The starting design is a 113-residue nanobody set against a 4'-phosphopantetheinyl transferase family protein from Microbacterium. All structures and binding effects described here come from computation, and none has been measured.

Target sequence: MRTVVAIGRVGASRSDEAVSAAAASNAARALAVRVAGECFGIGVGKAEIVRLEGGRPVLVPACGLSVSLSHSGTMVAAAVSDGAVGVDVQRQRPVRPGLIERYFAGVWGDARGRAEADAIELWSCMESAAKLTGLGIARFLREHVLHAEGSGWRVEASPATAEGLLAFTRVLWSDDRYVLSVASGRPGAIVEVRWFDADSASSASSS

Starting nanobody: DVQLQASGGGSVQAGGSLRLSCVASQNILNKSNMGWYRQVPGSQRERVALITRDSAKVAGSVEGRFTISRDNAKNSIYLQMNNLKPEDSAVYYCRAVIGQIYWGQGTQVTVSS

This is the structural model for those sequences.
Amino acid sequence: MRTVVAIGRVGASRSDEAVSAAAASNAARALAVRVAGECFGIGVGKAEIVRLEGGRPVLVPACGLSVSLSHSGTMVAAAVSDGAVGVDVQRQRPVRPGLIERYFAGVWGDARGRAEADAIELWSCMESAAKLTGLGIARFLREHVLHAEGSGWRVEASPATAEGLLAFTRVLWSDDRYVLSVASGRPGAIVEVRWFDADSASSASSS
Amino acid sequence: DVQLQASGGGSVQAGGSLRLSCVASQNILNKSNMGWYRQVPGSQRERVALITRDSAKVAGSVEGRFTISRDNAKNSIYLQMNNLKPEDSAVYYCRAVIGQIYWGQGTQVTVSS
Repeated sequence: MRTVVAIGRVGASRSDEAVSAAAASNAARALAVRVAGECFGIGVGKAEIVRLEGGRPVLVPACGLSVSLSHSGTMVAAAVSDGAVGVDVQRQRPVRPGLIERYFAGVWGDARGRAEADAIELWSCMESAAKLTGLGIARFLREHVLHAEGSGWRVEASPATAEGLLAFTRVLWSDDRYVLSVASGRPGAIVEVRWFDADSASSASSS
Repeated sequence: DVQLQASGGGSVQAGGSLRLSCVASQNILNKSNMGWYRQVPGSQRERVALITRDSAKVAGSVEGRFTISRDNAKNSIYLQMNNLKPEDSAVYYCRAVIGQIYWGQGTQVTVSS
């Protein structure tokens, strides 16, 4: 399984103000199509991103690849994979206090959890996992349980009979301004990260 | 794989100083976001300081007392802790984020009143 995550900015501004949703969506789609071409051999102009009912992005015509899109502020992210994938990028911000206790209490406390993360980092991981499942975040959080695993988290449907969906999520990047996370259907997925900005073509590196 | 080795903890009287060190097994300081966290038994780890390529910040609770810095030639980051208080007593962990989160082993800091 191969997953590539592309990250870039919309426009040339150094402001952290959000751009329009349409501009951000178009930029994220463009990154996804670019990655599909450059990394997976899909011919330029042969595929496009459309959204299914409910908003889930897909490549058409079908090519065996999955996509996930995200944006926050001026940052956009696109993930392309030959397996299930979710991606989330968020500006650093406080997480509402009640959410941590409600959804993450089992991750906090015991030192046996090795993938401890800031509250916003955990939230971003849950957003990327929710995107992988195709559920909205509120429903995802009601129907799934979280376990620490390796450098990230394993997420299982609750009850377990809900098709046994299994997601693995982790933080890819976290600085003083943004958090980036990914979800996949397999543990320890190899993820290549490619960085784009207004003044450079690419200096992406994998992890 | 990245490995982080934290050191420099110890016992000190209130008002004293300590300097923590974290050495990375690879030259990642320009490619990762690194920081210091601390944990008392029964609590969540708390971020104390963060350093990136372009910035260095400490938590409000230690502002003016703690300073984070780096030395790329030694693959190391440091936490200078001045005017220590008993509430700073904790296990201190360094962290790096590059493709995933990496944690070092903790180093104990004990501040007696």

Numbering runs sequentially along each chain, without an antibody scheme. The nanobody's CDR3 lies along a target strand, where the backbone of binder Gly99 hydrogen-bonds to target Arg170 and Leu172. Binder Val97 and Asn33 rest against target Trp173 and Ser174, while binder Ile101 meets target Ala117 and Val171.

The neighbouring target surface is acidic, and the nanobody forms salt bridges across it: Arg45 to target Glu116, Arg47 to Asp118, Lys57 to Asp176 and Arg95 to Glu121. Each variant below is compared with its parent, the best design up to that point.

## Variant 1: L50R and G99S

With L50R in CDR2 and G99S in CDR3, predicted affinity decreases. Binder Leu50 lies against target Asp176, whereas the arginine forms a salt bridge with Asp118 and a hydrogen bond to the Asp175 backbone. Ser99 keeps the glycine's backbone bonds. However, binder Lys57 loses its salt bridge to target Asp176, so the added charge may only trade one pairing for another. Neither mutation is kept.

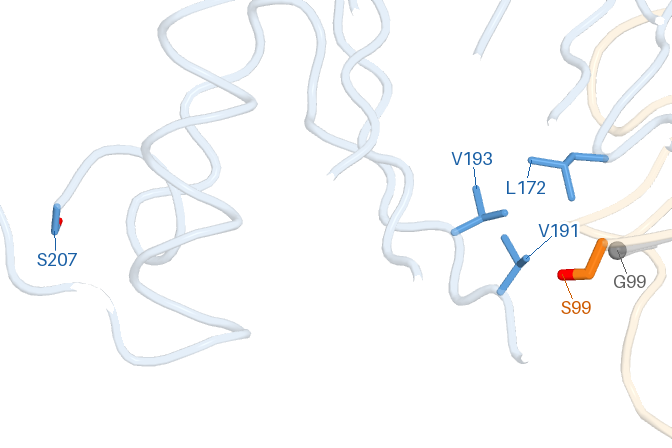
G99S near target Leu172, Val191 and Val193, with the old side chain in gray, the new one in orange and target residues in blue. Dashes in these pictures mark polar contacts in a single prediction; only those that persist from model to model count as bonds in the text.

## Variant 2: I98K and G99F

Together, the CDR3 mutations I98K and G99F are predicted to be very harmful. In the parent, binder Ile98 only grazes target Leu172, and Gly99 bonds to the strand. The variant cannot be placed reliably, so its contacts are unknown. A new charge beside a bulky ring may disturb the loop.

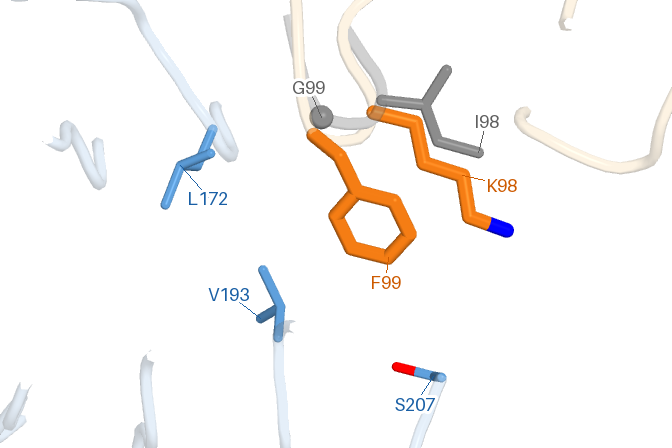
G99F and I98K with target Leu172, Val193 and Ser207.

## Variant 3: N33Q and R95W

Combining N33Q in CDR1 with R95W in CDR3 has a strongly negative predicted effect, and no dependable binding arrangement emerges. Binder Asn33 normally hydrogen-bonds to the backbone of target Ser174, a fit that a longer glutamine might spoil. Tryptophan lacks the charge that pairs Arg95 with target Glu121. Either change could be responsible.

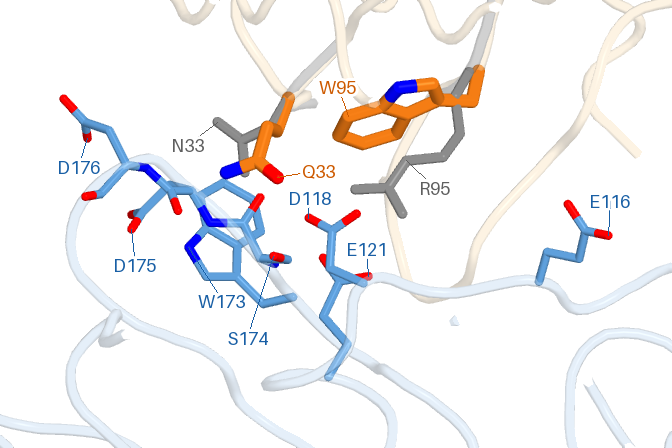
N33Q and R95W, overlaid on the parent's pose, with target Glu121, Trp173 and Ser174.

## Variant 4: G99N

With G99N alone, predicted affinity increases. Binder Asn99 makes the same backbone hydrogen bonds to target Arg170 and Leu172 as glycine, so the contacts do not explain the gain. Asparagine is less flexible than glycine and may help hold the loop in shape. This variant becomes the parent.

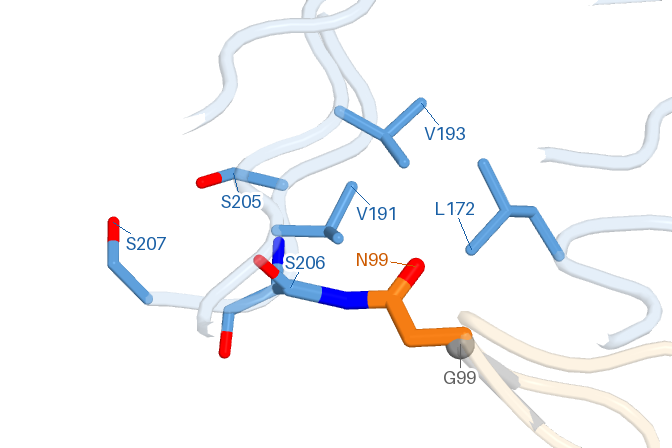
G99N with target Leu172, Val191, Val193 and Ser207.

## Variant 5: D54N and I98K

When D54N in CDR2 joins I98K, the modelled interface deteriorates sharply. Binder position 54 has no lasting target contact as either residue, and Lys98 brushes target Leu172 just as isoleucine does. The contacts offer no explanation, although both variants containing I98K have fared badly.

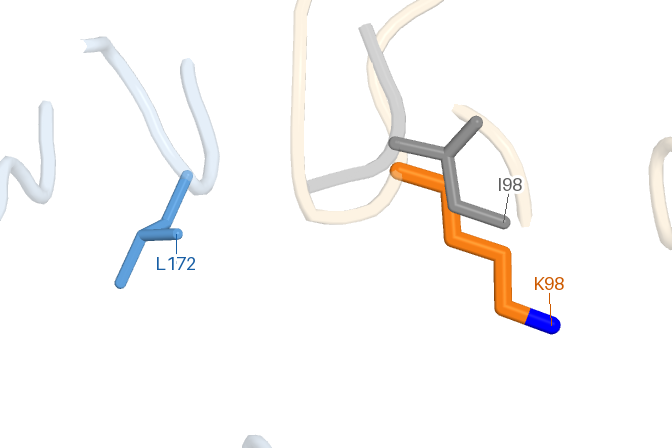
I98K beside target Leu172.

## Variant 6: I98S and I101V

The CDR3 pair I98S and I101V brings a large decrease in predicted affinity, and the nanobody's position becomes uncertain. Valine is one carbon smaller than binder Ile101 and may fill the space against target Ala117 and Val171 less well. Serine removes most of the hydrophobic bulk of Ile98, which might support the loop itself despite its light contact with the target.

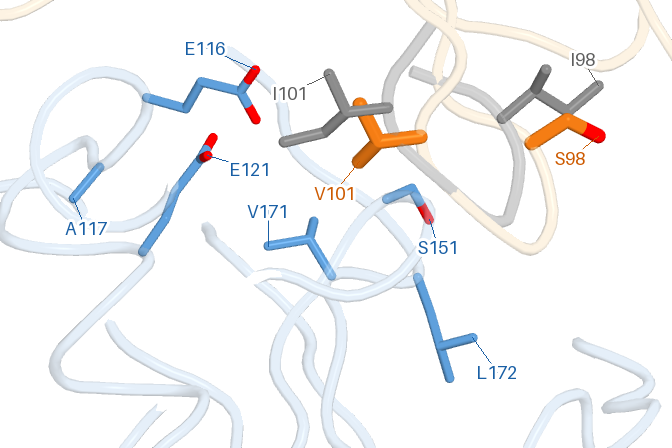
I101V and I98S with target Ala117, Val171 and Leu172.

## Variant 7: S55V and R95Y

S55V in CDR2 with R95Y is predicted to be highly harmful, leaving no trustworthy model of the complex. Valine has no hydroxyl to continue binder Ser55's hydrogen bond with target Asp176, and neutral tyrosine cannot form Arg95's salt bridge with target Glu121. Both remove a partner for an acidic side chain, and their effects cannot be separated.

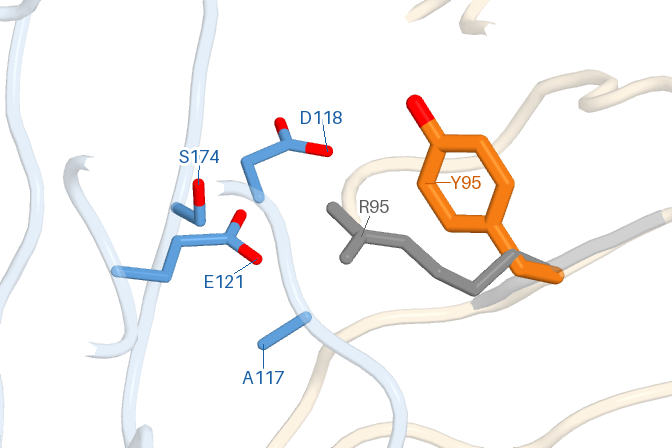
R95Y, superimposed on the parent's pose, with target Asp118 and Glu121.

## Variant 8: N33F and I101T

For N33F with I101T, the predicted effect is strongly negative, and the binding geometry is unresolved. Phenylalanine puts a large ring where binder Asn33 fits against target Trp173, Ser174 and Asp175. Threonine brings a hydroxyl to the greasy contact between binder Ile101 and target Ala117 and Val171. Either mismatch could matter.

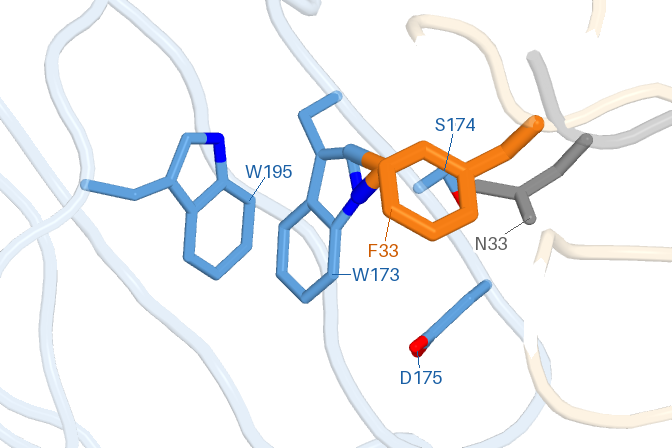
N33F with target Trp173, Ser174, Asp175 and Trp195.

## Variant 9: R95N

R95N by itself causes predicted affinity to decrease steeply, and the nanobody no longer docks convincingly. Here the loss belongs to one binder position. Asparagine is polar but short and uncharged, which suggests that target Glu121 needs a partner with length, positive charge or both.

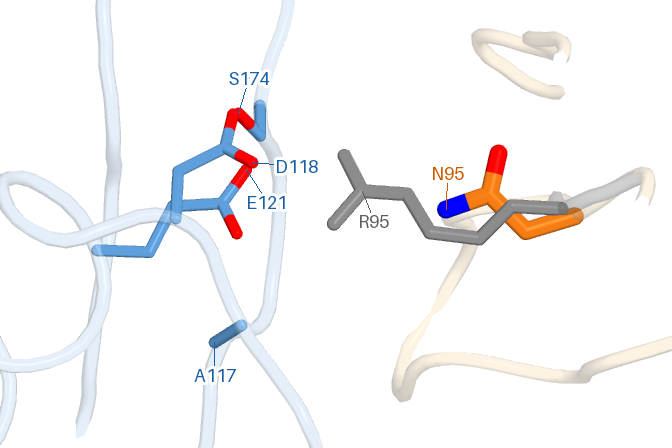
R95N, placed on the parent's pose, near target Ala117, Asp118 and Glu121.

## Variant 10: K31F and D54N

With K31F in CDR1 and D54N, the modelled interface improves. Binder Phe31 only skims target Trp173, as the lysine does, and Asn54 comes into faint contact with target Asp176. The clearer change is nearby: binder Ser32 now nestles against target Trp173 and Ser174 and hydrogen-bonds to the Ser174 backbone. Meanwhile binder Asn33 gives up its packing with Trp173 and Asp175, and Leu50 also leaves Asp175.

CDR1 seems to settle differently, and removing a negative charge near target Asp176 may also help. Neither mutation is tested alone, and both pass into the new parent. That D54N is tolerated here makes I98K the likelier cause of the loss in variant 5.

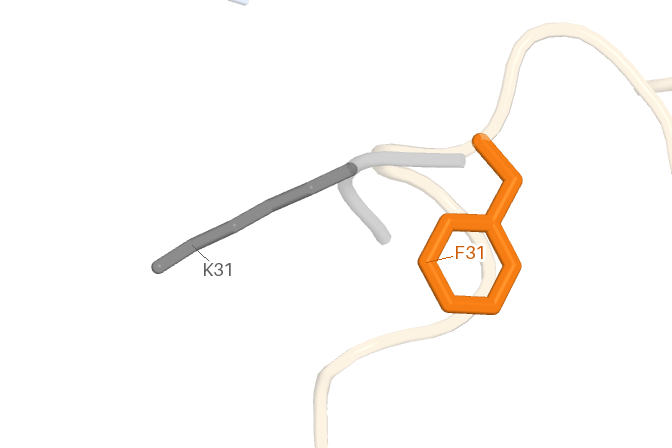
K31F, with no target residue near enough to be drawn.

## Variant 11: S32T

The CDR1 mutation S32T is predicted to be very harmful. Binder Ser32 fits against target Trp173, Ser174 and Asp175, but threonine keeps only the Trp173 contact and loses the hydrogen bond to the Ser174 backbone. In CDR3, Gln100 loses a backbone bond to target Val171, and Ile101 parts from target Ala117. One extra methyl group appears to crowd this spot enough to shift the nanobody.

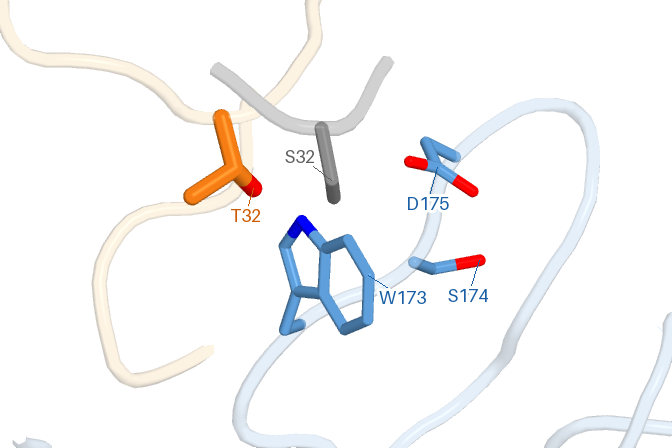
S32T with target Trp173, Ser174 and Asp175.

## Variant 12: S32D and R95N

Pairing S32D with R95N makes predicted affinity decrease greatly, with no reliable placement on the target. Aspartate at binder position 32 would put a negative charge near target Asp175. But R95N, which removes the partner of target Glu121, has already produced such a loss alone, so little can be concluded about S32D.

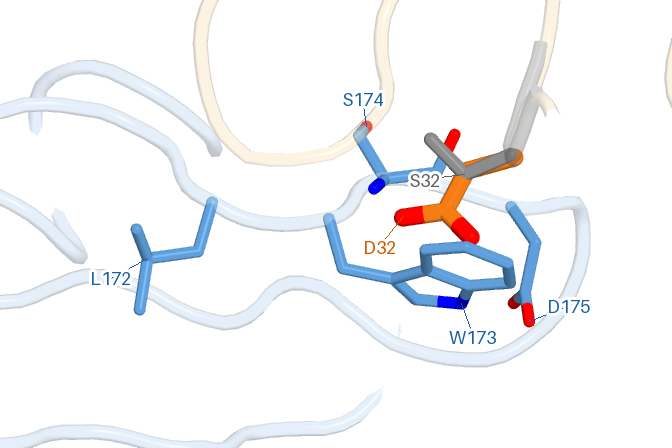
S32D, overlaid on the parent's pose, with target Trp173, Ser174 and Asp175.

## Variant 13: R95K

The predicted effect of R95K is negative. Binder Lys95 keeps the salt bridge to target Glu121 and adds one to Asp118, which binder Tyr37 now also leans against. Yet the binder loses Ser32's contact with target Asp175, Gln100's backbone bond to Val171 and Ile101's contact with Ala117. Positive charge seems to preserve the docking, while arginine's longer reach and flat head may seat the nanobody better.

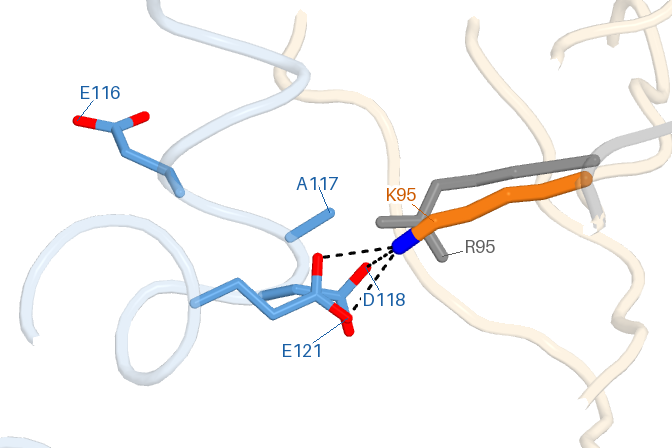
R95K with target Glu116, Ala117, Asp118 and Glu121.

## Variant 14: T52A and R95K

With T52A in CDR2 and R95K together, the modelled interface deteriorates severely. Binder Thr52 rests against target Asp175 and Asp176, which alanine hardly reaches. Lys95 again bridges target Asp118 and Glu121. Binder Asn33, Tyr37 and Leu50 gain contacts, but Ser32 loses packing with target Ser174 and Asp175, and Gln100 loses its bond to Val171. The drop exceeds that of R95K alone, suggesting that the threonine helps support this edge of the interface.

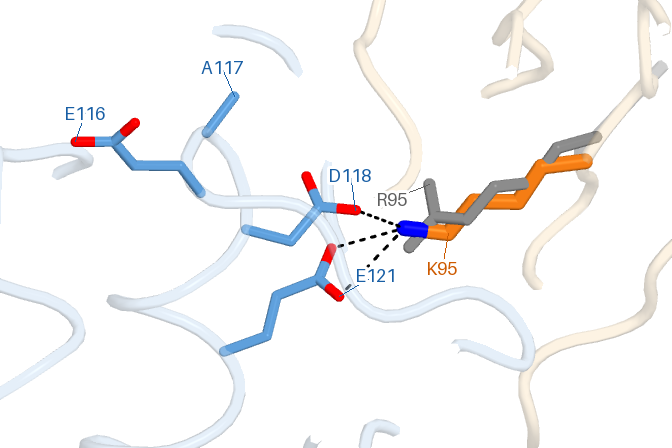
R95K in the variant that also carries T52A, with target Asp118 and Glu121.

## Variant 15: T52N and R95H

T52N with R95H is predicted to be strongly harmful, and the complex has no well-defined arrangement. Asparagine changes the shape that binder Thr52 presents to target Asp175 and Asp176. Histidine, shorter than arginine and mostly neutral, is probably a poor partner for target Glu121.

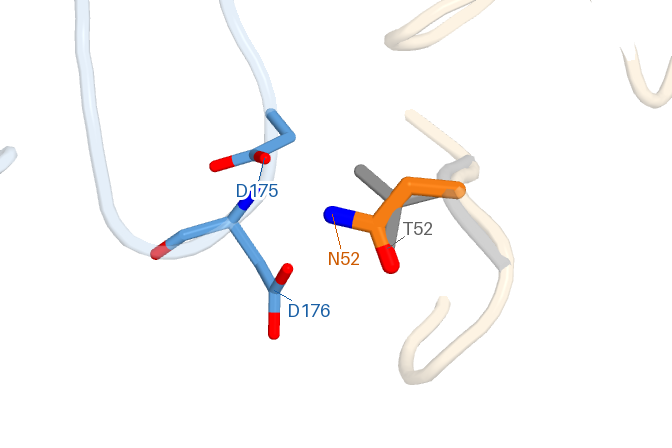
T52N, superimposed on the parent's pose, beside target Asp175 and Asp176.

## Variant 16: R95H

On its own, R95H has a large negative predicted effect, again without a credible docked structure. Replacing the binder arginine that pairs with target Glu121 is therefore enough to account for the previous result, leaving the effect of T52N unknown. The parent is unchanged.

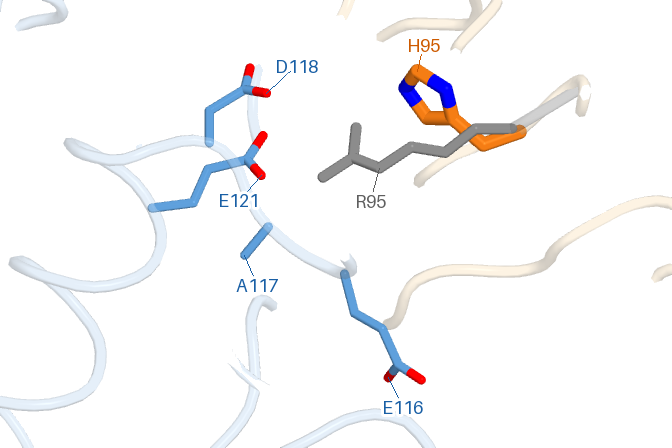
R95H, placed on the parent's pose, with target Glu116, Asp118 and Glu121.

## What this target wants from a binder

The best design is variant 10, carrying K31F, D54N and G99N. Its interface is modelled with confidence, and its predicted binding is far better than that of the starting design.

Final nanobody: DVQLQASGGGSVQAGGSLRLSCVASQNILNFSNMGWYRQVPGSQRERVALITRNSAKVAGSVEGRFTISRDNAKNSIYLQMNNLKPEDSAVYYCRAVINQIYWGQGTQVTVSS

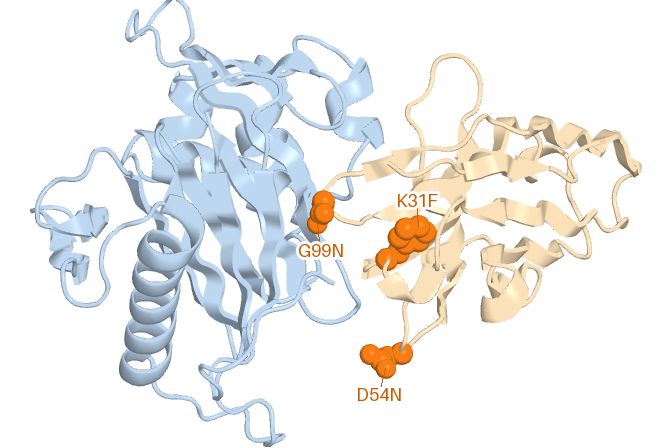
The whole final complex, with the target in pale blue, the binder in pale orange and the side chains that differ from the start as orange spheres.

The predictions favor arginine at binder position 95, facing target Glu121. Lysine is a weaker substitute, and every variant without a positive charge there loses its defined placement. The target's other acidic residues are met by binder Arg47 and Tyr37 at Asp118, Trp103 at Glu116, and Thr52 at Asp175 and Asp176.

Along the target strand, the models favor backbone hydrogen bonds from binder positions 99 and 100, with asparagine preferred to glycine at 99. Hydrophobic Val97 and Ile101 cover target Trp173, Ala117 and Val171. Isoleucine looks worth keeping at both 98 and 101, though neither is changed in isolation. In CDR1, small polar Ser32 and Asn33 bond to the backbone of target Ser174, and Phe31 with CDR2's Asn54 is favored as a pair.

The predictions argue against extra bulk at binder position 32, trimming Thr52 to alanine, and neutralizing position 95. They also caution against chasing salt bridges on this acidic surface, since the variants that gain one at target Asp118 lose other contacts and fall in predicted affinity.